Interviewer: The target is a bacterial nucleotidyltransferase domain-containing protein: MTTTAHNSQFSLPVEAVAQIQHILATHANIDKALLYGSRAMGTHRPGSDIDLTLIGNIPDDEVQQLIQELEETPLPYKFDVSCMSDIDNASLIDHIQRRGIVFYEK

The starting binder is a nanobody, numbered sequentially along its chain: QVQLVETGGGLVQAGGSLRLSCATSGFISNVVFEGWYRQAPGKERELVASISNRGRIAYADSVKGRFTISRDNAKNTISLEMNSLKPDDTAVYYCNIFVAGGGYEENWGQGTQVTVSS

Predicted complex (target, then binder):
């Protein structure tokens, strides 16, 4: 097994973080992405989703394109991607506010 | 600097109604959403209702169908109309904003007390 450096802030390998951030950076409409859920809290299990919410004026079809690009990577993760301004679940908004961390900023 | 001032609280019997208002002052840029929060003694502050910069509205399950959030951009205010009030709605109510650069405004106001008697 090769040794992979770990980013404890995001609960992900450094290489995975860099690859996801690179993909996000190719989308000029994304101002920021917040990581939330178990990886942001450090309580994740193997196979846990990567939960991201985006800040910016991002068309729905660009969000779908981003999801496809992330899923086409060889990374062994499932991605849950939303726009913050489109969330209509108060518990989720509250969770993101309390536990979300900046994963990417343009 | 943004200032947030909550008004409209009071004592009301169960089944009654109140309308809360939140005035915001100062320059605000990059607002993602504005919201009403409440905190009962010994409990965490919780989001009750929000309205986003795209017009999306979210309500806590406990208040759906009873509370209505609205925004008046001309007066730079947000309001919370509360109907069919229950003793469990008793709390201090706060408004706040979520901005892209910093999350919530860190300077929560004094809030406004809502007390619902049985």

How does it sit?

Designer: Its CDR1 residues Val32 and Phe33 rest on target Met84. CDR2 meets the target from Ser85 to Ala90, CDR3 reaches target Lys32 and Gln97, and the framework lies against the target helix carrying Ile93, Asp94 and Arg98. All structures and binding effects here are computed predictions, not experimental findings.

Interviewer: Do Ser52 to Gly and Ala58 to Val, both in CDR2, make it a weaker binder?

Designer: Yes, predicted binding is much weaker. Ser52 originally hydrogen-bonds to the backbone of target Ser85, and Ala58 nestles against target Asp88, Asn89 and Ala90. The variant has no reliable placement, so a lost hydroxyl and crowding by valine are only possible explanations.

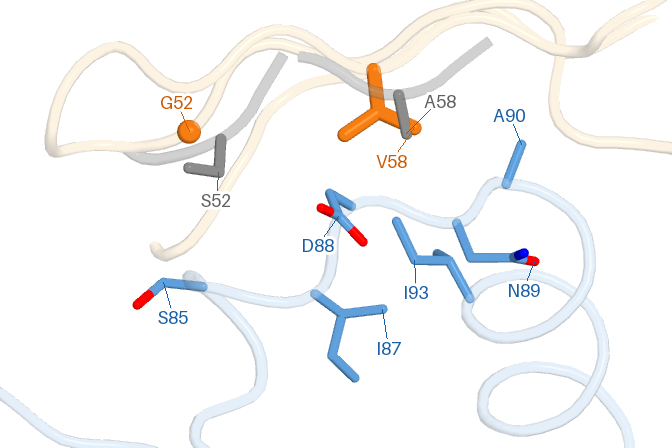
Ser52 to Gly and Ala58 to Val near target Ser85 and Ala90, with old side chains gray, new ones orange and target residues blue. Here and below, any dashes link polar atoms that lie close in one sampled model; the description keeps to bonds found in a majority of the models.

Interviewer: Do Ser52 to His and, in CDR3, Ala100 to Met make the association less stable?

Designer: Yes, far less stable in the model. Ala100 normally bonds through its backbone to target Lys32. Either larger side chain might obstruct a close approach, but the arrangement is too uncertain to tell.

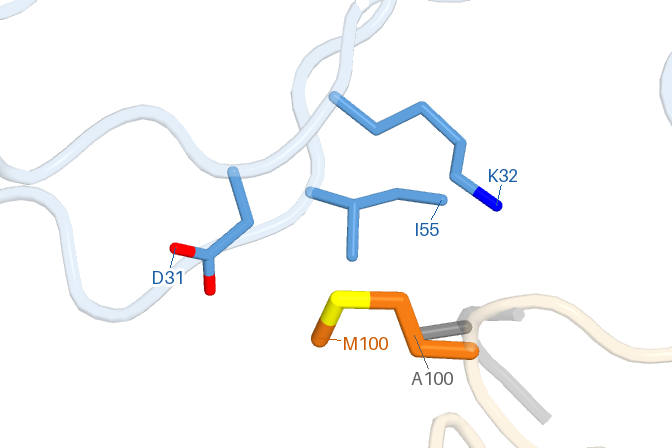
Ala100 to Met near target Asp31, Lys32 and Ile55.

Interviewer: What is your estimate for Phe33 to Tyr with Arg56 to Tyr in CDR2?

Designer: They weaken binding, by this estimate. Tyr33 keeps the contacts with target Met84 and Ile93 and adds a hydrogen bond to target Gln97. Tyr56 touches target Asp86 and Asp88 but gives up arginine's salt bridge to the former. Removing positive charge beside these acids may contribute.

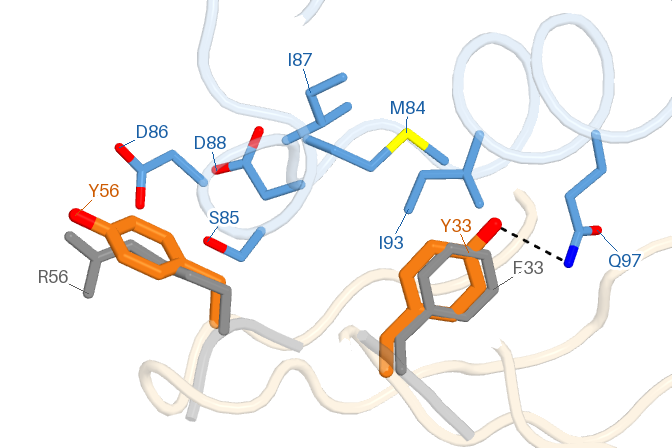
Phe33 to Tyr and Arg56 to Tyr near target Met84, Asp86 and Gln97.

Interviewer: Do Arg56 to Lys and, in CDR3, Tyr104 to Val weaken binding?

Designer: No, predicted binding is stronger, and this becomes the reference, the design that subsequent trials modify and are compared with. Lys56 lacks the salt bridge but keeps a positive charge against target Asp86 and Asp88. Val104 touches target Gln97, as tyrosine does. These contacts don't clearly explain the gain.

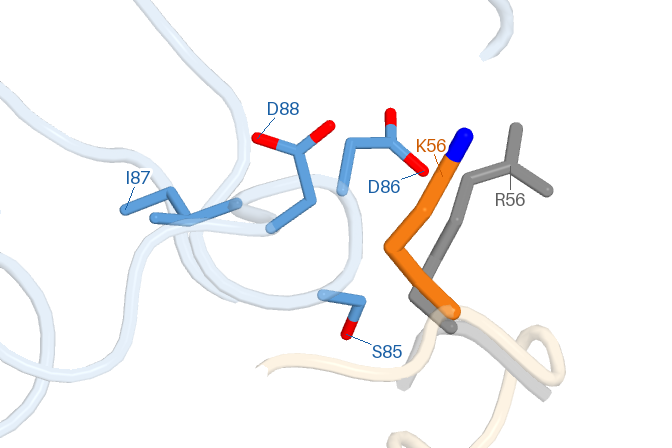
Arg56 to Lys beside target Asp86 and Asp88.

Interviewer: Do Ser50 to Ile, Arg54 to His and Tyr59 to Met, all in CDR2, destabilize the complex?

Designer: Yes, modelled stability falls. Ile50 meets target Ile93 more fully, and position 59 stays peripheral. His54 hydrogen-bonds to target Asp86, but arginine's salt bridge there and its bond to the backbone of target Ile58 disappear. A shorter, mostly neutral side chain may suit that acidic spot poorly.

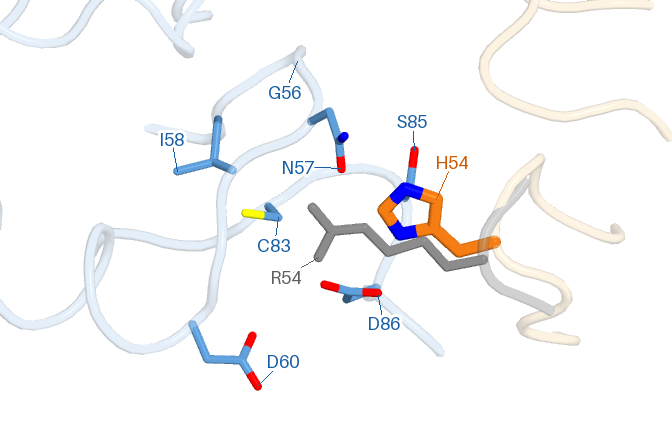
Arg54 to His near target Ile58, Ser85 and Asp86.

Interviewer: How would you estimate the effect of Ser50 to Val with Ala58 to Arg?

Designer: Binding weakens sharply, by this estimate. In the reference, Ser50 grazes target Ile93 and Ala58 fits against the target's Asp88 loop. Arginine may be too big there, though the model finds no dependable fit to inspect.

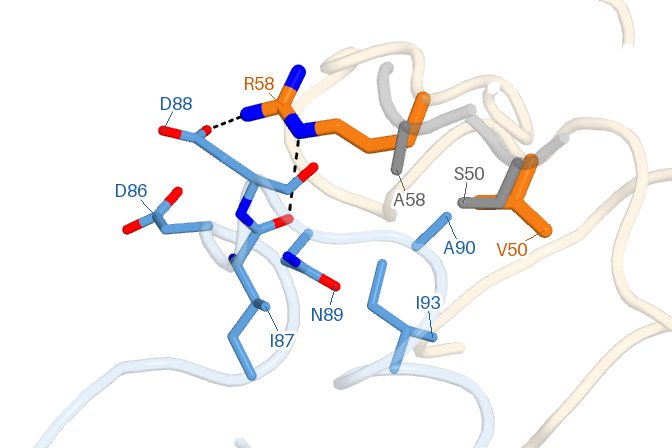
Ser50 to Val and Ala58 to Arg near target Asp88, Ala90 and Ile93.

Interviewer: Do Ser52 to Arg, Ala58 to Gly and, in CDR3, Gly101 to Phe make a weaker binder?

Designer: Yes, much weaker in prediction. They disturb small residues contacting target Ser85, Ala90 and Lys32, respectively. The variant's placement is uncertain, so I can't single one out.

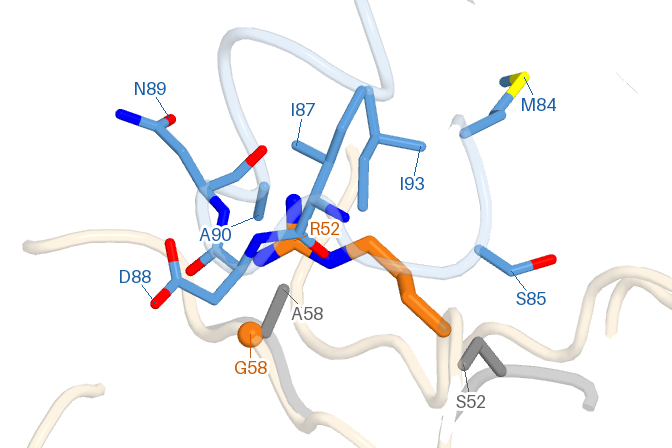
Ser52 to Arg and Ala58 to Gly near target Ser85 and Ala90, with the variant laid onto the earlier design's pose.

Interviewer: Is the association less stable with Phe33 to Ile and, in CDR3, Val99 to Ser?

Designer: No, it is predicted to be more stable, making this the reference. Ile33 retains the contacts with target Met84 and Ile93, while position 99 has no lasting contact before or after. A compact hydrophobic side chain may fit that patch better, but neither mutation is isolated.

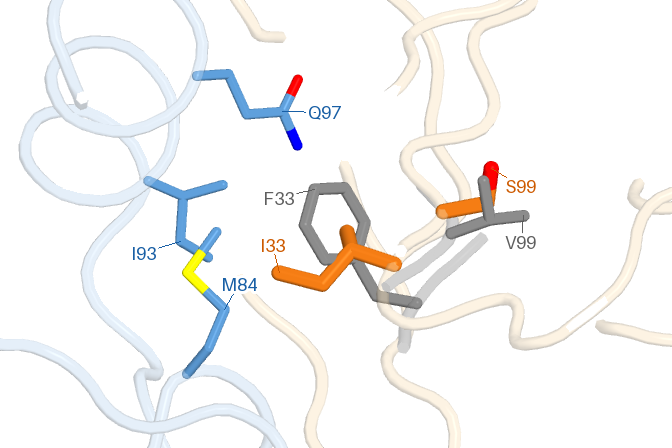
Phe33 to Ile and Val99 to Ser, with target Met84, Ile93 and Gln97.

Interviewer: Would Ser52 to Thr with Gly102 to Val in CDR3 strengthen, weaken or preserve binding?

Designer: Roughly preserve it, by this estimate, so the reference stays. Threonine keeps a small hydroxyl-bearing side chain and the bond to target Ser85, which probably explains the tolerance. Position 102 still only brushes target Lys32 and Glu105.

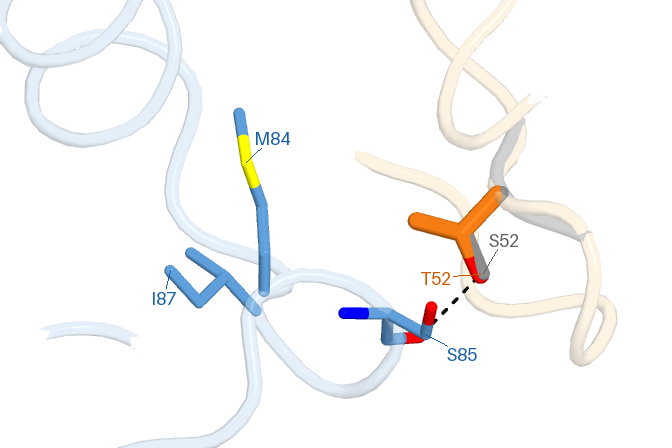
Ser52 to Thr beside target Met84, Ser85 and Ile87.

Interviewer: Do Val32 to Ser and, in CDR3, Glu106 to Gln weaken the binder?

Designer: Yes, predicted binding drops steeply. Gln106 gains a hydrogen bond to the backbone of target Gln97, but Ser32 hardly reaches target Met84, where valine sits firmly. I suspect the lost hydrophobic contact.

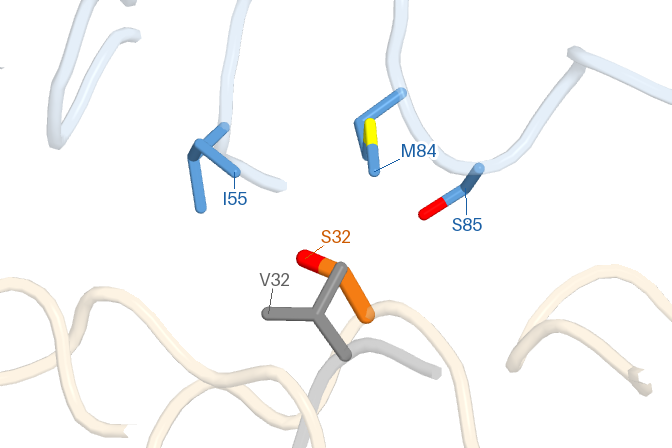
Val32 to Ser near target Ile55, Met84 and Ser85.

Interviewer: Do Phe98 to Gln and Glu106 to His, both in CDR3, reduce stability?

Designer: Yes, computed stability declines. Phe98 spans target Leu34, Met84 and Gln97, whereas glutamine merely skims the last two. His106 adds contact with target Gln97, apparently too little to offset losing the ring.

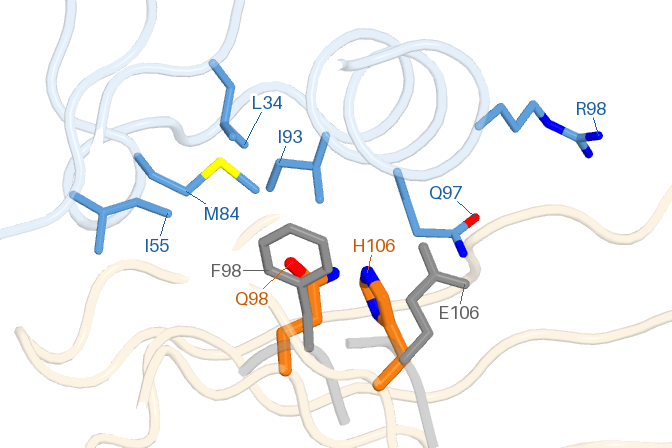
Phe98 to Gln and Glu106 to His near target Leu34, Met84 and Gln97.

Interviewer: What is your best estimate for Ile33 to Pro with Ser50 to Gly?

Designer: A large predicted weakening. Pro33 keeps target Met84 but loses target Ile93, as does Gly50. Binder Val32 also leaves target Met84, so the hydrophobic patch is less covered, perhaps because the loop changes shape.

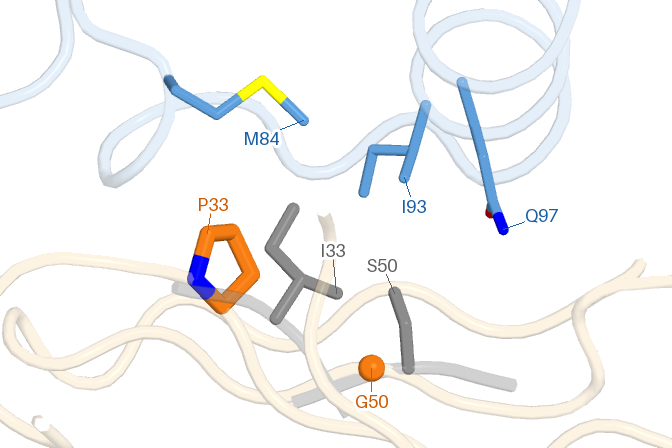
Ile33 to Pro and Ser50 to Gly near target Met84 and Ile93.

Interviewer: Is binding weaker with Asn53 to Ser in CDR2, Gly102 to His and Glu106 to Leu?

Designer: No, predicted binding is essentially unchanged, and the reference stands. Ser53 loses asparagine's hydrogen bond to target Ser85, His102 stays marginal, and Leu106 settles against target Gln97. With new hydrogen bonds elsewhere, gains and losses may cancel.

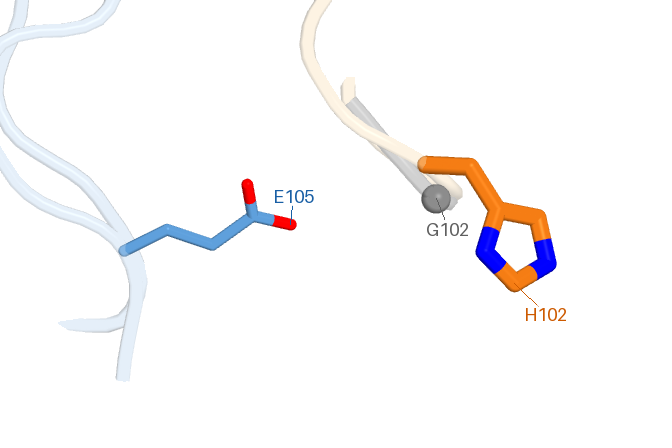
Gly102 to His near target Glu105.

Interviewer: Do Ile33 to Tyr, Arg54 to Lys and Gly102 to Asp make the association less stable?

Designer: Yes, far less in the model. Tyr33 adds bonds to the backbone of target Met84 and Ile87, and Lys54 keeps the salt bridge to target Asp86 with less packing. Asp102 brings negative charge close to target Glu105. Repulsion is plausible, although tyrosine at 33 also accompanies an earlier loss.

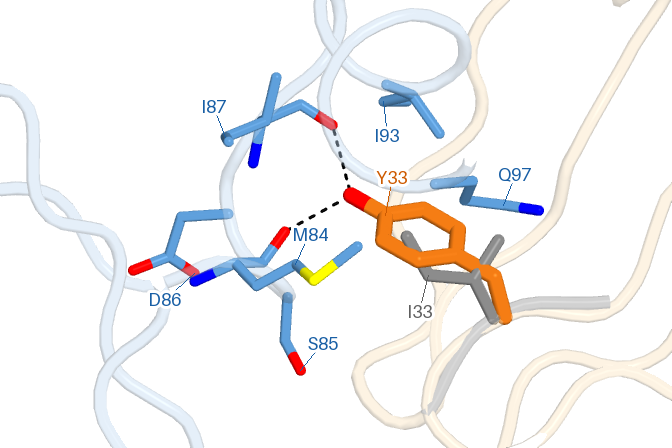
Ile33 to Tyr near target Met84, Ile87 and Ile93.

Interviewer: Which way would you estimate Ala58 to Asn with Asn96 to Lys, in CDR3, shifts binding?

Designer: Toward much weaker predicted binding. Asn58 adds bonds to the backbone of target Ile87 and Asn89, and Lys96 turns a faint contact with target Gln97 into a hydrogen bond. The contacts don't explain the loss, though burying polar groups can cost more than their bonds repay.

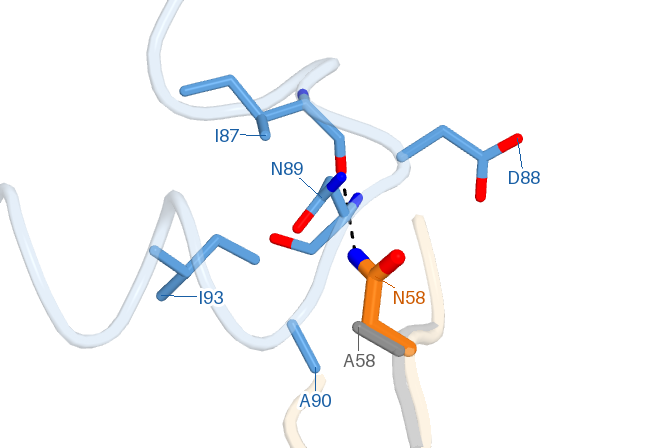
Ala58 to Asn near target Ile87, Asn89 and Ala90.

Interviewer: Do Ile57 to Leu and Tyr59 to Ala in CDR2, with Glu106 to Gln, weaken binding?

Designer: No, they strengthen it in prediction, giving a new reference. Positions 57 and 59 still only graze target Asp88 and Ala90. Gln106 again bonds to the backbone of target Gln97, its amide supplying a donor that glutamate lacks. That may help, and it reinforces my suspicion of Ser32 in the earlier pairing.

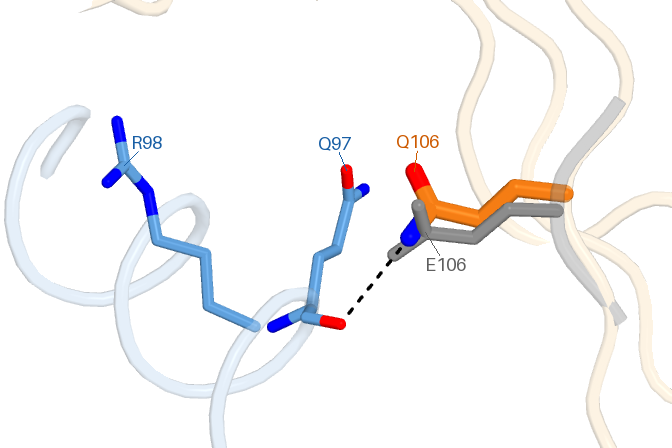
Glu106 to Gln beside target Gln97 and Arg98.

Interviewer: Do Lys56 to Arg and Val104 to Leu destabilize the association?

Designer: No, modelled stability is about the same, so neither is kept. Arg56 preserves the charge and contacts at target Asp86 and Asp88. Val104 by now rests on target Leu34 and Val102. Leucine adds target Lys32, but binder Phe98 loses target Leu34, possibly an even trade.

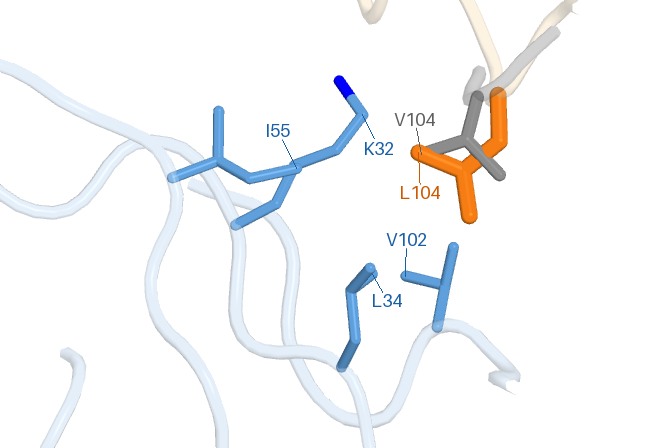
Val104 to Leu near target Lys32, Leu34 and Val102.

Interviewer: What do you estimate for Phe98 to Val, Gly103 to Glu and Val104 to Phe, all in CDR3?

Designer: They greatly weaken predicted binding. Val98 reaches only target Met84, Glu103 loses glycine's slight contact with target Lys32, and Phe104 leaves target Leu34 and Val102. The loop seems to lose much of its hydrophobic hold.

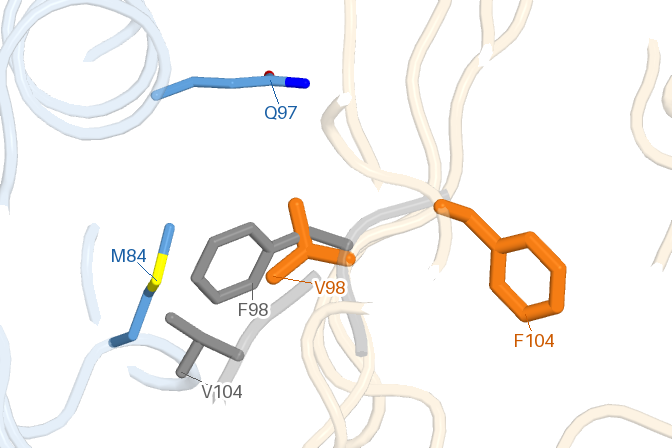
Phe98 to Val and Val104 to Phe near target Met84 and Gln97, with the old binder laid onto the new pose.

Interviewer: Which design comes out best overall?

Designer: The one carrying Ile33, Lys56, Leu57, Ala59, Ser99, Val104 and Gln106. Its interface is confidently modelled, and its predicted binding is far better than the start's.

Its sequence is: QVQLVETGGGLVQAGGSLRLSCATSGFISNVVIEGWYRQAPGKERELVASISNRGKLAAADSVKGRFTISRDNAKNTISLEMNSLKPDDTAVYYCNIFSAGGGVEQNWGQGTQVTVSS

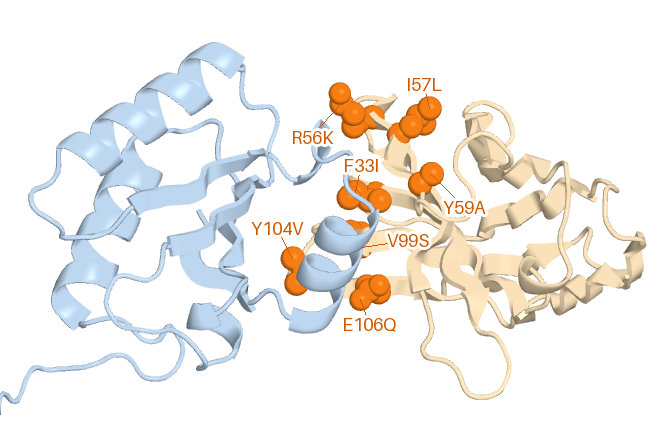
The final complex, target pale blue and binder pale orange, with side chains that differ from the start as orange spheres.

Interviewer: What does this target want from a binder?

Designer: The predictions favor hydrophobic cover for target Met84, Ile93 and Leu34, supplied by binder Val32, Ile33, aromatic Phe98 and valine or leucine at 104. In CDR2 they favor serine or threonine at 52 against target Ser85, alanine at 58, and Arg54 with lysine or arginine at 56 beside the target's aspartates. Binder Ala100 and Gln106 add hydrogen bonds to target Lys32 and Gln97, while framework Arg45 and Leu47 hold the target helix.

They disfavor designs with polar replacements at 32 or 98, tyrosine or proline at 33, bulk at 52 or 58, or an acid facing target Glu105. Because the mutations come in groups, each preference is an inference, and extra hydrogen bonds alone are a poor guide to predicted binding.